The target was the protein TonB from Kingella.

Target sequence: MEDKPHQGNNGNSIVDGGYINLPNPKYPATALEKQEEGTVKLAVVVGPDGSVKSVSITQASSSAALNNAAKNAARKARYEPKKVNGEPVTTRFTTSFTFKLE

Starting antibody Fv, numbered sequentially along each chain: VH: QVQLVQSGAEVKKPGSSVKVSCKASGYTFTDLAINWVRQAPGQGLEWIGQIFPEDDQANYNAKFQGRVTITVDKSTTTAYMELSSLRSEDTAVYFCAGNIVTETRYGMSYWGQGTTVTVSS VL: DIQMTQSPSSLSASVGDRVTITCKASQDIYNDLAWYQQKPGKAPKFLIYYADTLDWGVPDRFSGSGSGTDFTLTISSLQPEDFATYFCQQLDLYPYTFGQGTKLEIK

Folding the sequences together gives this model.
């Protein structure tokens, strides 16, 4: 799920951040063997330079392997921090990964 | 004040099961994930697993493969850990511990008093 | 599983000493490390999160540092109440493993 940019008003501008590229997580072999599925929700803190400062699971799936895979994928993504009056600031995002067998 | 109050000491025979309770109070029950951690006599801490009370999602240390079940009862704000097929190596103090759901990196901020489980023939 | 290795396993020191305890992760855990203090017969007490940030009420003689794989807990001037066992824990990936502990004893 992506945040979209929007702009403030009255001489200030605020651009909401978002992810630039969210990689597809590799389906863990142990989760494939057990046919585990689920959605993992995460919070990501990104510094003004766009680097990932932290990733936290805020809603886990029932599979530790899927949870770990989601956290690793979130760390590999690139994020664009929120800007306040053209200045990037430390920004917290939420994101999720859905693991589904087809 | 966050409080986690655990059930009393248990003495069990090998092959049986134990169910330890952890009564939570002083906060909104879904704000903390509940972890279970054990400590064998003279040994270090071992993480057993975690449950998120909001959606009943539990995650387990694979070491306890198929022997542990962590549950919650929201109506009584109580978490449970049940360990089956007990062995003498399961003799330990079992702690419940809470971490803030919105930021697991904070670690286990709140701890129960511990429950001694002794497994002997 | 991520292994956490503490050094030393035990340490003797005097009141007023500066003490350093290390914790090494078997892989990059970023700054997802917590420290705990445990006294005999008691539950662990939360000290430090994010590798370097003190929990509420923890005396400022305690400090943490490190990122990646190598982490340090320092007590700048040891007090009588600081004799305890100290544990690190990684919170990067499940299972959330602890170090084996460092017992800090009075000399």

All structures and effects on binding described here were computed, so they are informed guesses rather than measurements.

## Step 1: Light L93F

Were the binder to take on light L93F, the predicted result would be a large loss of binding. Light L93, in CDR-L3, rested against N68 on a target helix. With phenylalanine there, the complex could not be modelled reliably. The larger, rigid ring may have fitted poorly where leucine had sat, and the starting sequence remained the working design.

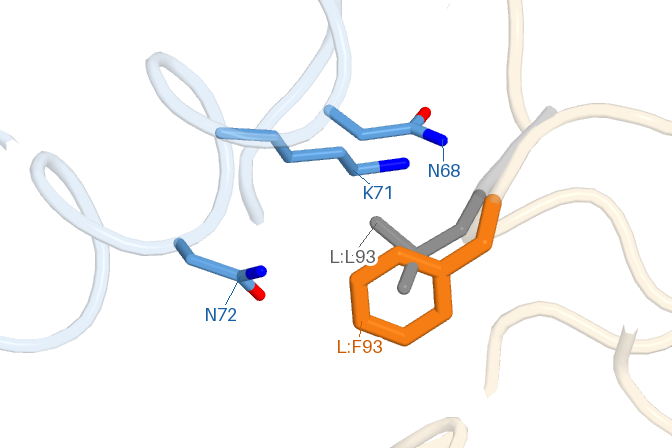
Light L93F overlaid on the earlier pose near target N68, K71 and N72, with the old side chain gray, the new one orange and target residues blue. Here and below, any dashes link polar atoms that lie close in one sampled model; the text follows the consensus of the predictions, so the two can differ.

## Step 2: Light D92Y

Light D92Y, compared with the working design, was predicted to reduce affinity sharply. Light D92, also in CDR-L3, formed salt bridges with K71 and R75 on the target helix, and its backbone hydrogen-bonded to K71. The variant had no dependable binding pose. Tyrosine both removed the negative charge and added bulk, and either could have been responsible.

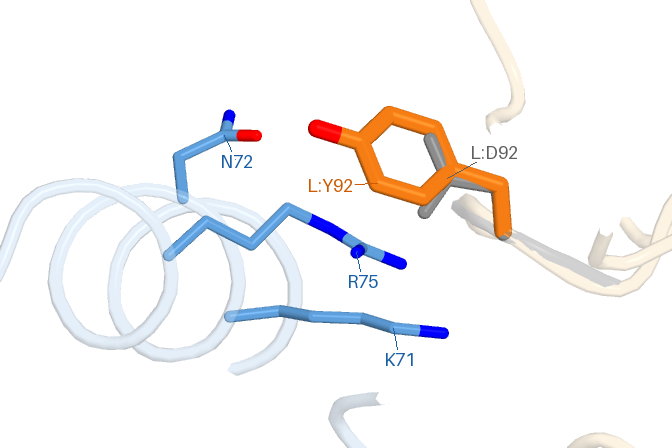
Light D92Y overlaid on the earlier pose near target K71, N72 and R75.

## Step 3: Light D92L

For light D92L, predicted binding to the target was far lower. Leucine is closer to aspartate in size, but it offered only hydrocarbon to the positive charges of target K71 and R75. The antibody's placement again became uncertain, suggesting that the trouble went beyond tyrosine's bulk.

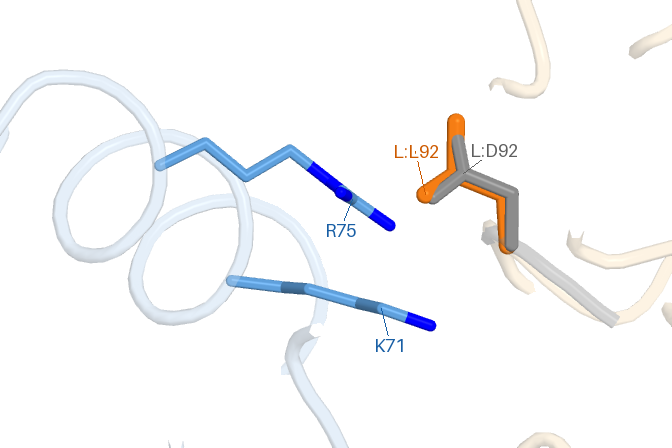
Light D92L overlaid on the earlier pose beside target K71 and R75.

## Step 4: Light D92N

Had the binder taken on light D92N, the expected result would have been a steep drop in binding. Asparagine keeps aspartate's shape and can hydrogen-bond, but cannot form salt bridges with target K71 and R75. Even this small change left no trustworthy pose. Missing charge was the likeliest common cause across these replacements, and light D92 stayed.

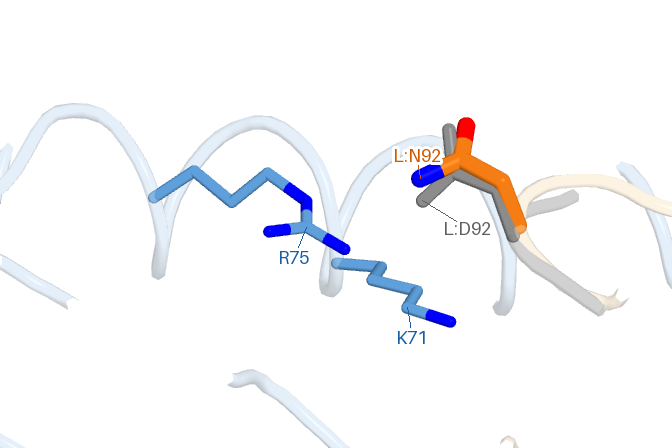
Light D92N overlaid on the earlier pose next to target K71 and R75.

## Step 5: Light Y94V

Light Y94V was predicted to reduce affinity greatly relative to the working design. Light Y94, in CDR-L3, lay against A64, N67 and N68 of the target helix, with a backbone hydrogen bond to N68. The variant's binding mode could not be established. Short, branched valine presumably could not cover the same surface, though size might not have been the only issue.

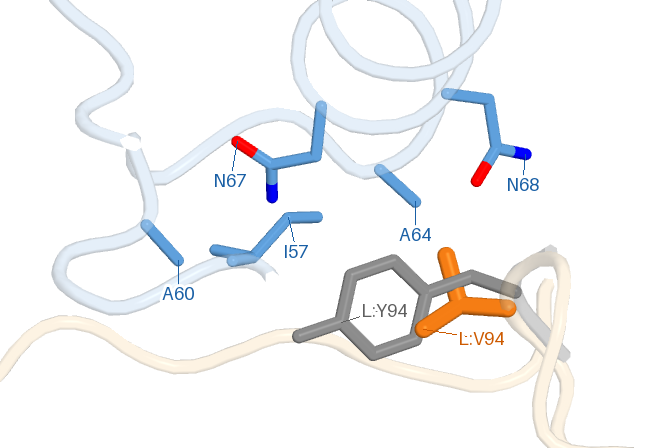
Light Y94V overlaid on the earlier pose among target I57, A60, A64, N67 and N68.

## Step 6: Light Y94F

With light Y94F, modelled binding was much lower. Phenylalanine kept the ring that met target A64, N67 and N68, yet no reliable complex emerged. The only missing piece was tyrosine's hydroxyl, but the hydrogen bond to N68 had come from the backbone, so the contacts did not explain this loss. The tyrosine was retained.

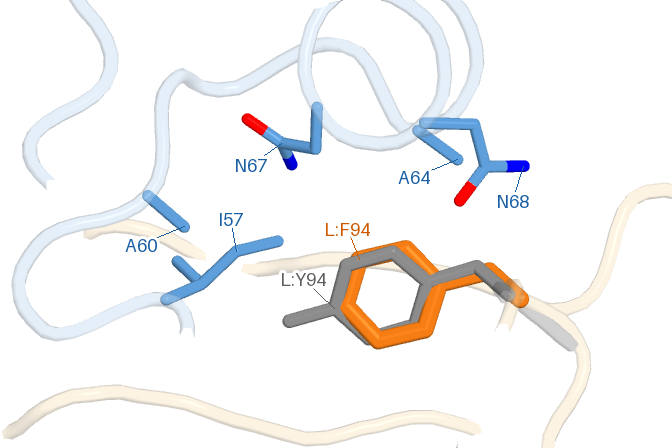
Light Y94F overlaid on the earlier pose near target I57, A60, A64, N67 and N68.

## Step 7: Heavy E103Y

Were the binder to take on heavy E103Y, the predicted result would be an improvement in binding. Heavy E103, in CDR-H3, had hydrogen-bonded to S56 on a target strand, whereas the tyrosine made no lasting contact with the target. Elsewhere, heavy F52 in CDR-H2 extended its contact from target A60 to I57, T58 and Q59, while light D92 lost its salt bridge to K71.

The benefit therefore seemed indirect, perhaps a shift that seated heavy F52 more fully against the strand. This variant became the working design.

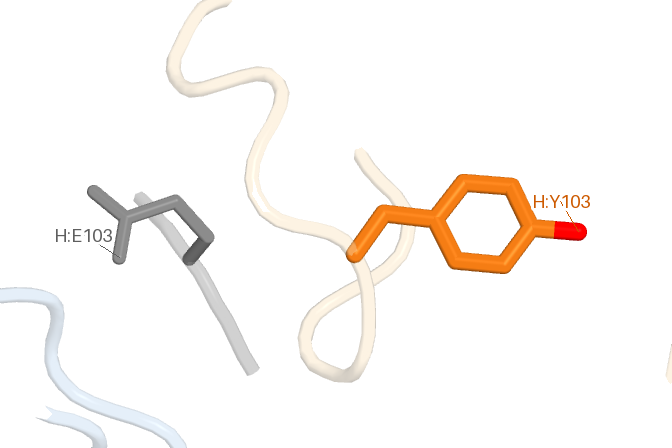
Heavy E103Y with the old binder overlaid on the new pose and no target residue close enough to draw.

## Step 8: Heavy D55N

Heavy D55N, compared with the working design, was predicted to enhance affinity. Heavy D55, in CDR-H2, touched and hydrogen-bonded to target Q59 at the end of the strand. Asparagine still touched Q59, but hydrogen-bonded instead to the backbone of A60 in the adjoining loop. Nearby, heavy Q57 lost contact with A60.

An amide can donate a hydrogen bond to a backbone carbonyl, which a charged carboxylate cannot, and this may have suited the uncharged patch. The mutation was carried forward alongside heavy E103Y.

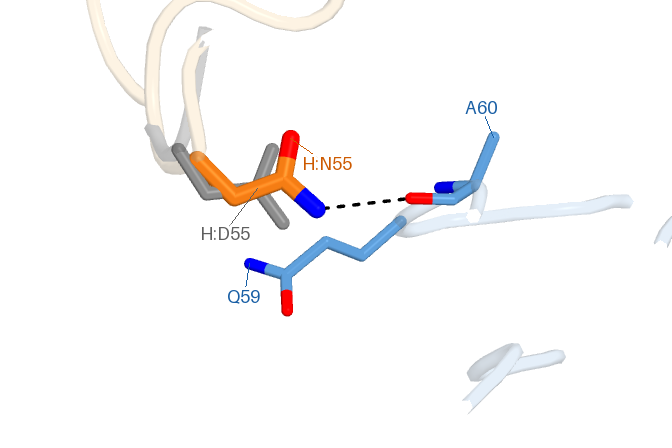
Heavy D55N beside target Q59 and A60.

## Step 9: Light Y94H

For light Y94H, predicted binding to the target was lower. Light Y94 now reached target I57 as well as A64 and N67, and kept its backbone hydrogen bond to N68. Histidine only grazed A64 and N67. The heavy chain's contacts shifted too: E54 met target Q59 and N59 engaged S62, but F52 left I57 and N59 lost its bond to the A64 backbone.

Taken with valine and phenylalanine, this suggested that the site favored tyrosine's full reach, hydroxyl included. The working design was unchanged.

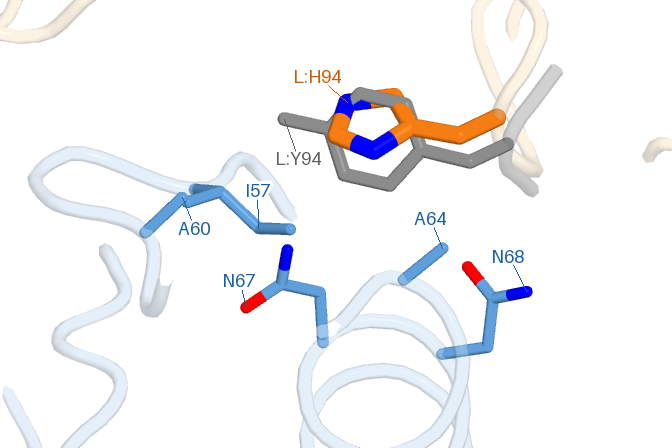
Light Y94H among target I57, A60, A64, N67 and N68.

## Step 10: Light Y30R

Had the binder taken on light Y30R, the expected result would have been a severe loss of binding. Light Y30, in CDR-L1, leaned against target R75, and aromatic rings often pair well with arginine's flat, charged tip. The mutation removed that ring and introduced a like charge, either of which could have hurt. The resulting pose was too uncertain to interpret.

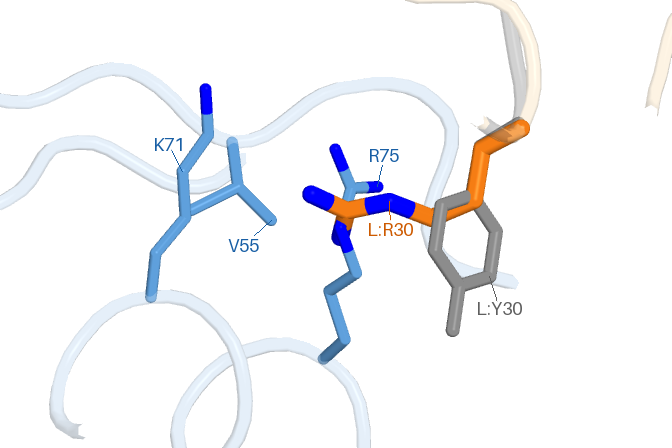
Light Y30R overlaid on the earlier pose near target V55, K71 and R75.

## Step 11: Light D32N

Light D32N, set against the working design, was predicted to reduce affinity substantially. Light D32, in CDR-L1, formed salt bridges with target K71 and R75, whereas asparagine merely brushed them and V55. Light Y94 also lost its contact with I57 and its backbone bond to N68, and heavy N59 lost its bond to A64.

New contacts from heavy E54 to target Q59 and from light Y50 to S56 did not compensate. The charge appeared to hold the wider interface in position.

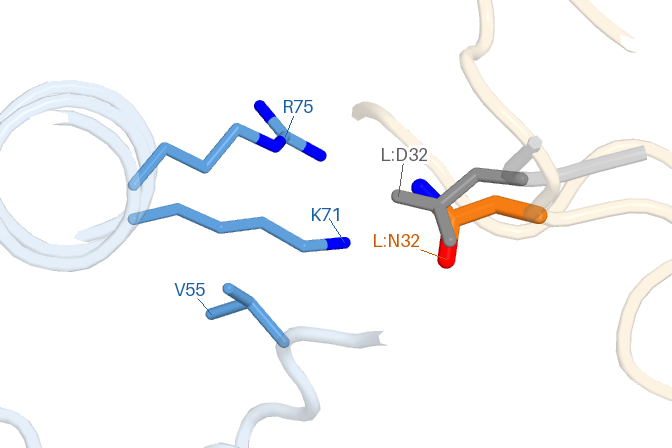
Light D32N beside target V55, K71 and R75.

## Step 12: Light D32F

For light D32F, computed binding was far lower, and the antibody had no well-defined placement. Phenylalanine could in principle lie against lysine or arginine, but it could not reproduce the salt bridges to target K71 and R75. As with asparagine, the lost charge probably mattered, perhaps compounded here by bulk.

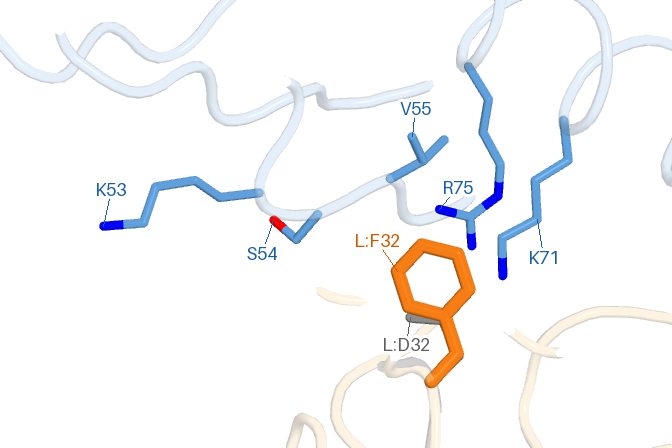
Light D32F overlaid on the earlier pose near target K53, S54, V55, K71 and R75.

## Step 13: Light L93D

Were the binder to take on light L93D, the predicted result would be a major loss of binding. Aspartate still touched target N68, as leucine had, so the contacts alone did not account for the drop. Since phenylalanine had also fared badly, the position may have needed both leucine's moderate size and its nonpolar surface. Light L93 stayed.

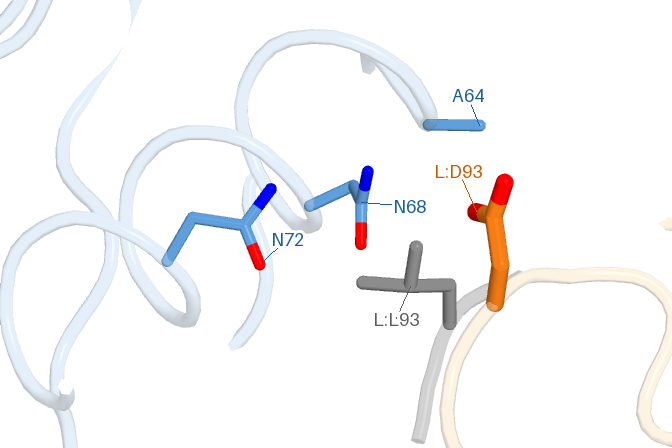
Light L93D near target A64, N68 and N72.

## Step 14: Light Y30K

Light Y30K, compared with the working design, was predicted to reduce affinity drastically. Like arginine, lysine replaced the ring beside target R75 with a flexible, positive side chain, and no convincing pose remained. This result still could not separate charge repulsion from loss of the ring.

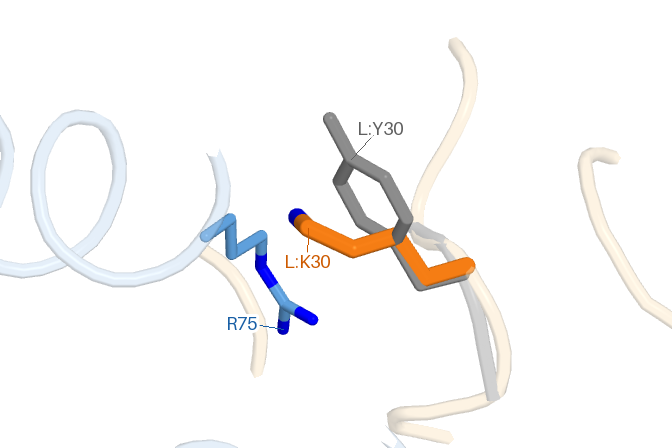
Light Y30K overlaid on the earlier pose beside target R75.

## Step 15: Light Y30D

With light Y30D, predicted binding was much lower. Aspartate might have paired with target R75, but the complex could not be placed with confidence. With both signs of charge disfavored, repulsion could not be the whole explanation. More probably, tyrosine's broad contact with R75 was what the position needed.

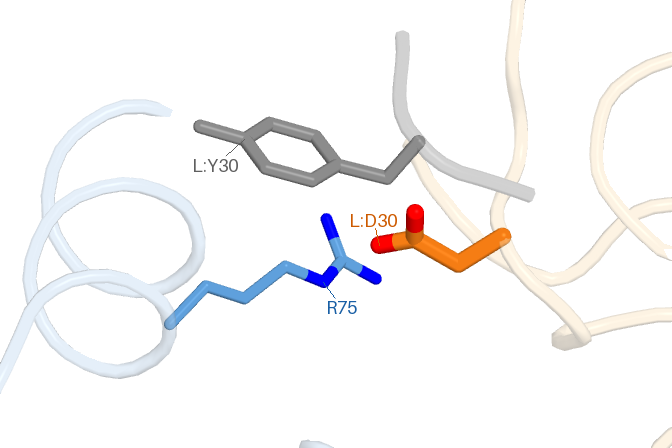
Light Y30D next to target R75.

## Step 16: Light D32R

Had the binder taken on light D32R, the expected result would have been a large loss of binding. The mutation put a long, positive side chain where aspartate had paired with target K71 and R75, and it yielded no dependable model of the complex. Repulsion may have contributed, but every replacement here had removed the negative charge. Light D32 was kept.

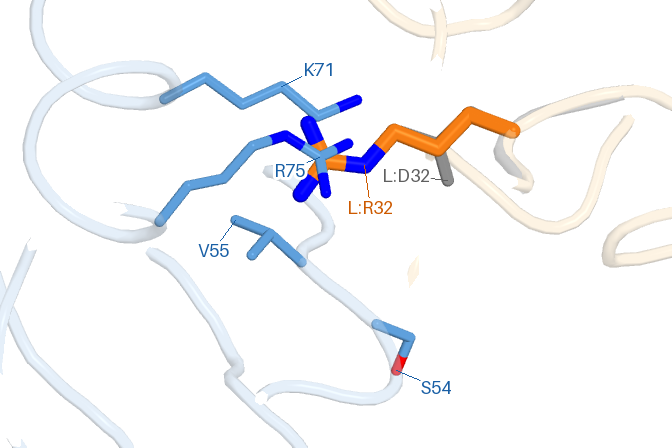
Light D32R overlaid on the earlier pose near target S54, V55, K71 and R75.

## Step 17: Heavy Y106N

Heavy Y106N was predicted to enhance affinity over the working design. Heavy Y106, in CDR-H3, had lain against target S56 and hydrogen-bonded to K71, while asparagine made only fleeting contact with K71. The contacts did not explain the gain, although a smaller side chain may have eased crowding between the target's strand and helix. The mutation was kept.

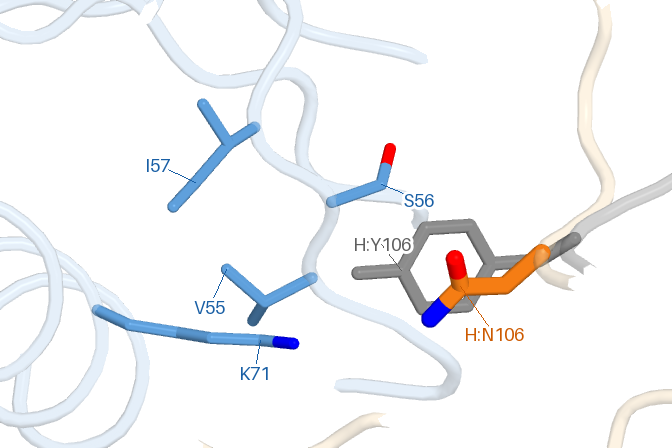
Heavy Y106N near target V55, S56, I57 and K71.

## What the predictions favored

The best design combined heavy E103Y, D55N and Y106N with an unchanged light chain. It was predicted to bind far better than the starting antibody, with a confidently modelled interface.

Final sequence: VH: QVQLVQSGAEVKKPGSSVKVSCKASGYTFTDLAINWVRQAPGQGLEWIGQIFPENDQANYNAKFQGRVTITVDKSTTTAYMELSSLRSEDTAVYFCAGNIVTYTRNGMSYWGQGTTVTVSS VL: DIQMTQSPSSLSASVGDRVTITCKASQDIYNDLAWYQQKPGKAPKFLIYYADTLDWGVPDRFSGSGSGTDFTLTISSLQPEDFATYFCQQLDLYPYTFGQGTKLEIK

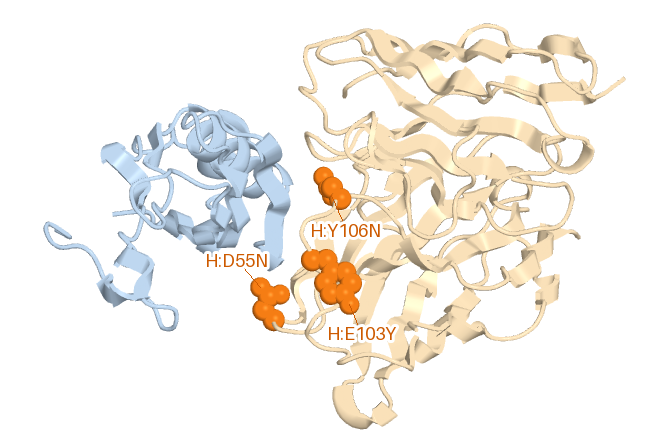
The whole final complex, with the target pale blue, the binder pale orange and side chains that differ from the start as orange spheres.

Along the target's strand and loop, the predictions favored aromatic contact and neutral hydrogen-bonding groups. Heavy F52 covered I57 through A60, heavy V101 met T58, and heavy Q57 lay against S61 and S62. Heavy N55 bonded to the A60 backbone, and heavy N59 to N67 and the S61 and A64 backbones. Of these positions, only heavy 55 was varied. In CDR-H3, tyrosine at 103 and asparagine at 106 were preferred despite giving up direct hydrogen bonds.

Along the helix, the predictions favored aspartates at light 32, facing K71 and R75, and light 92, facing R75. They also favored tyrosine at light 30 against R75, leucine at light 93 against N68, and tyrosine at light 94 spanning I57, A64, N67 and N68. The changes to avoid were removing either acidic charge, putting a charge at light 30, giving light 93 a phenylalanine or aspartate, and trimming light Y94, even by its hydroxyl alone.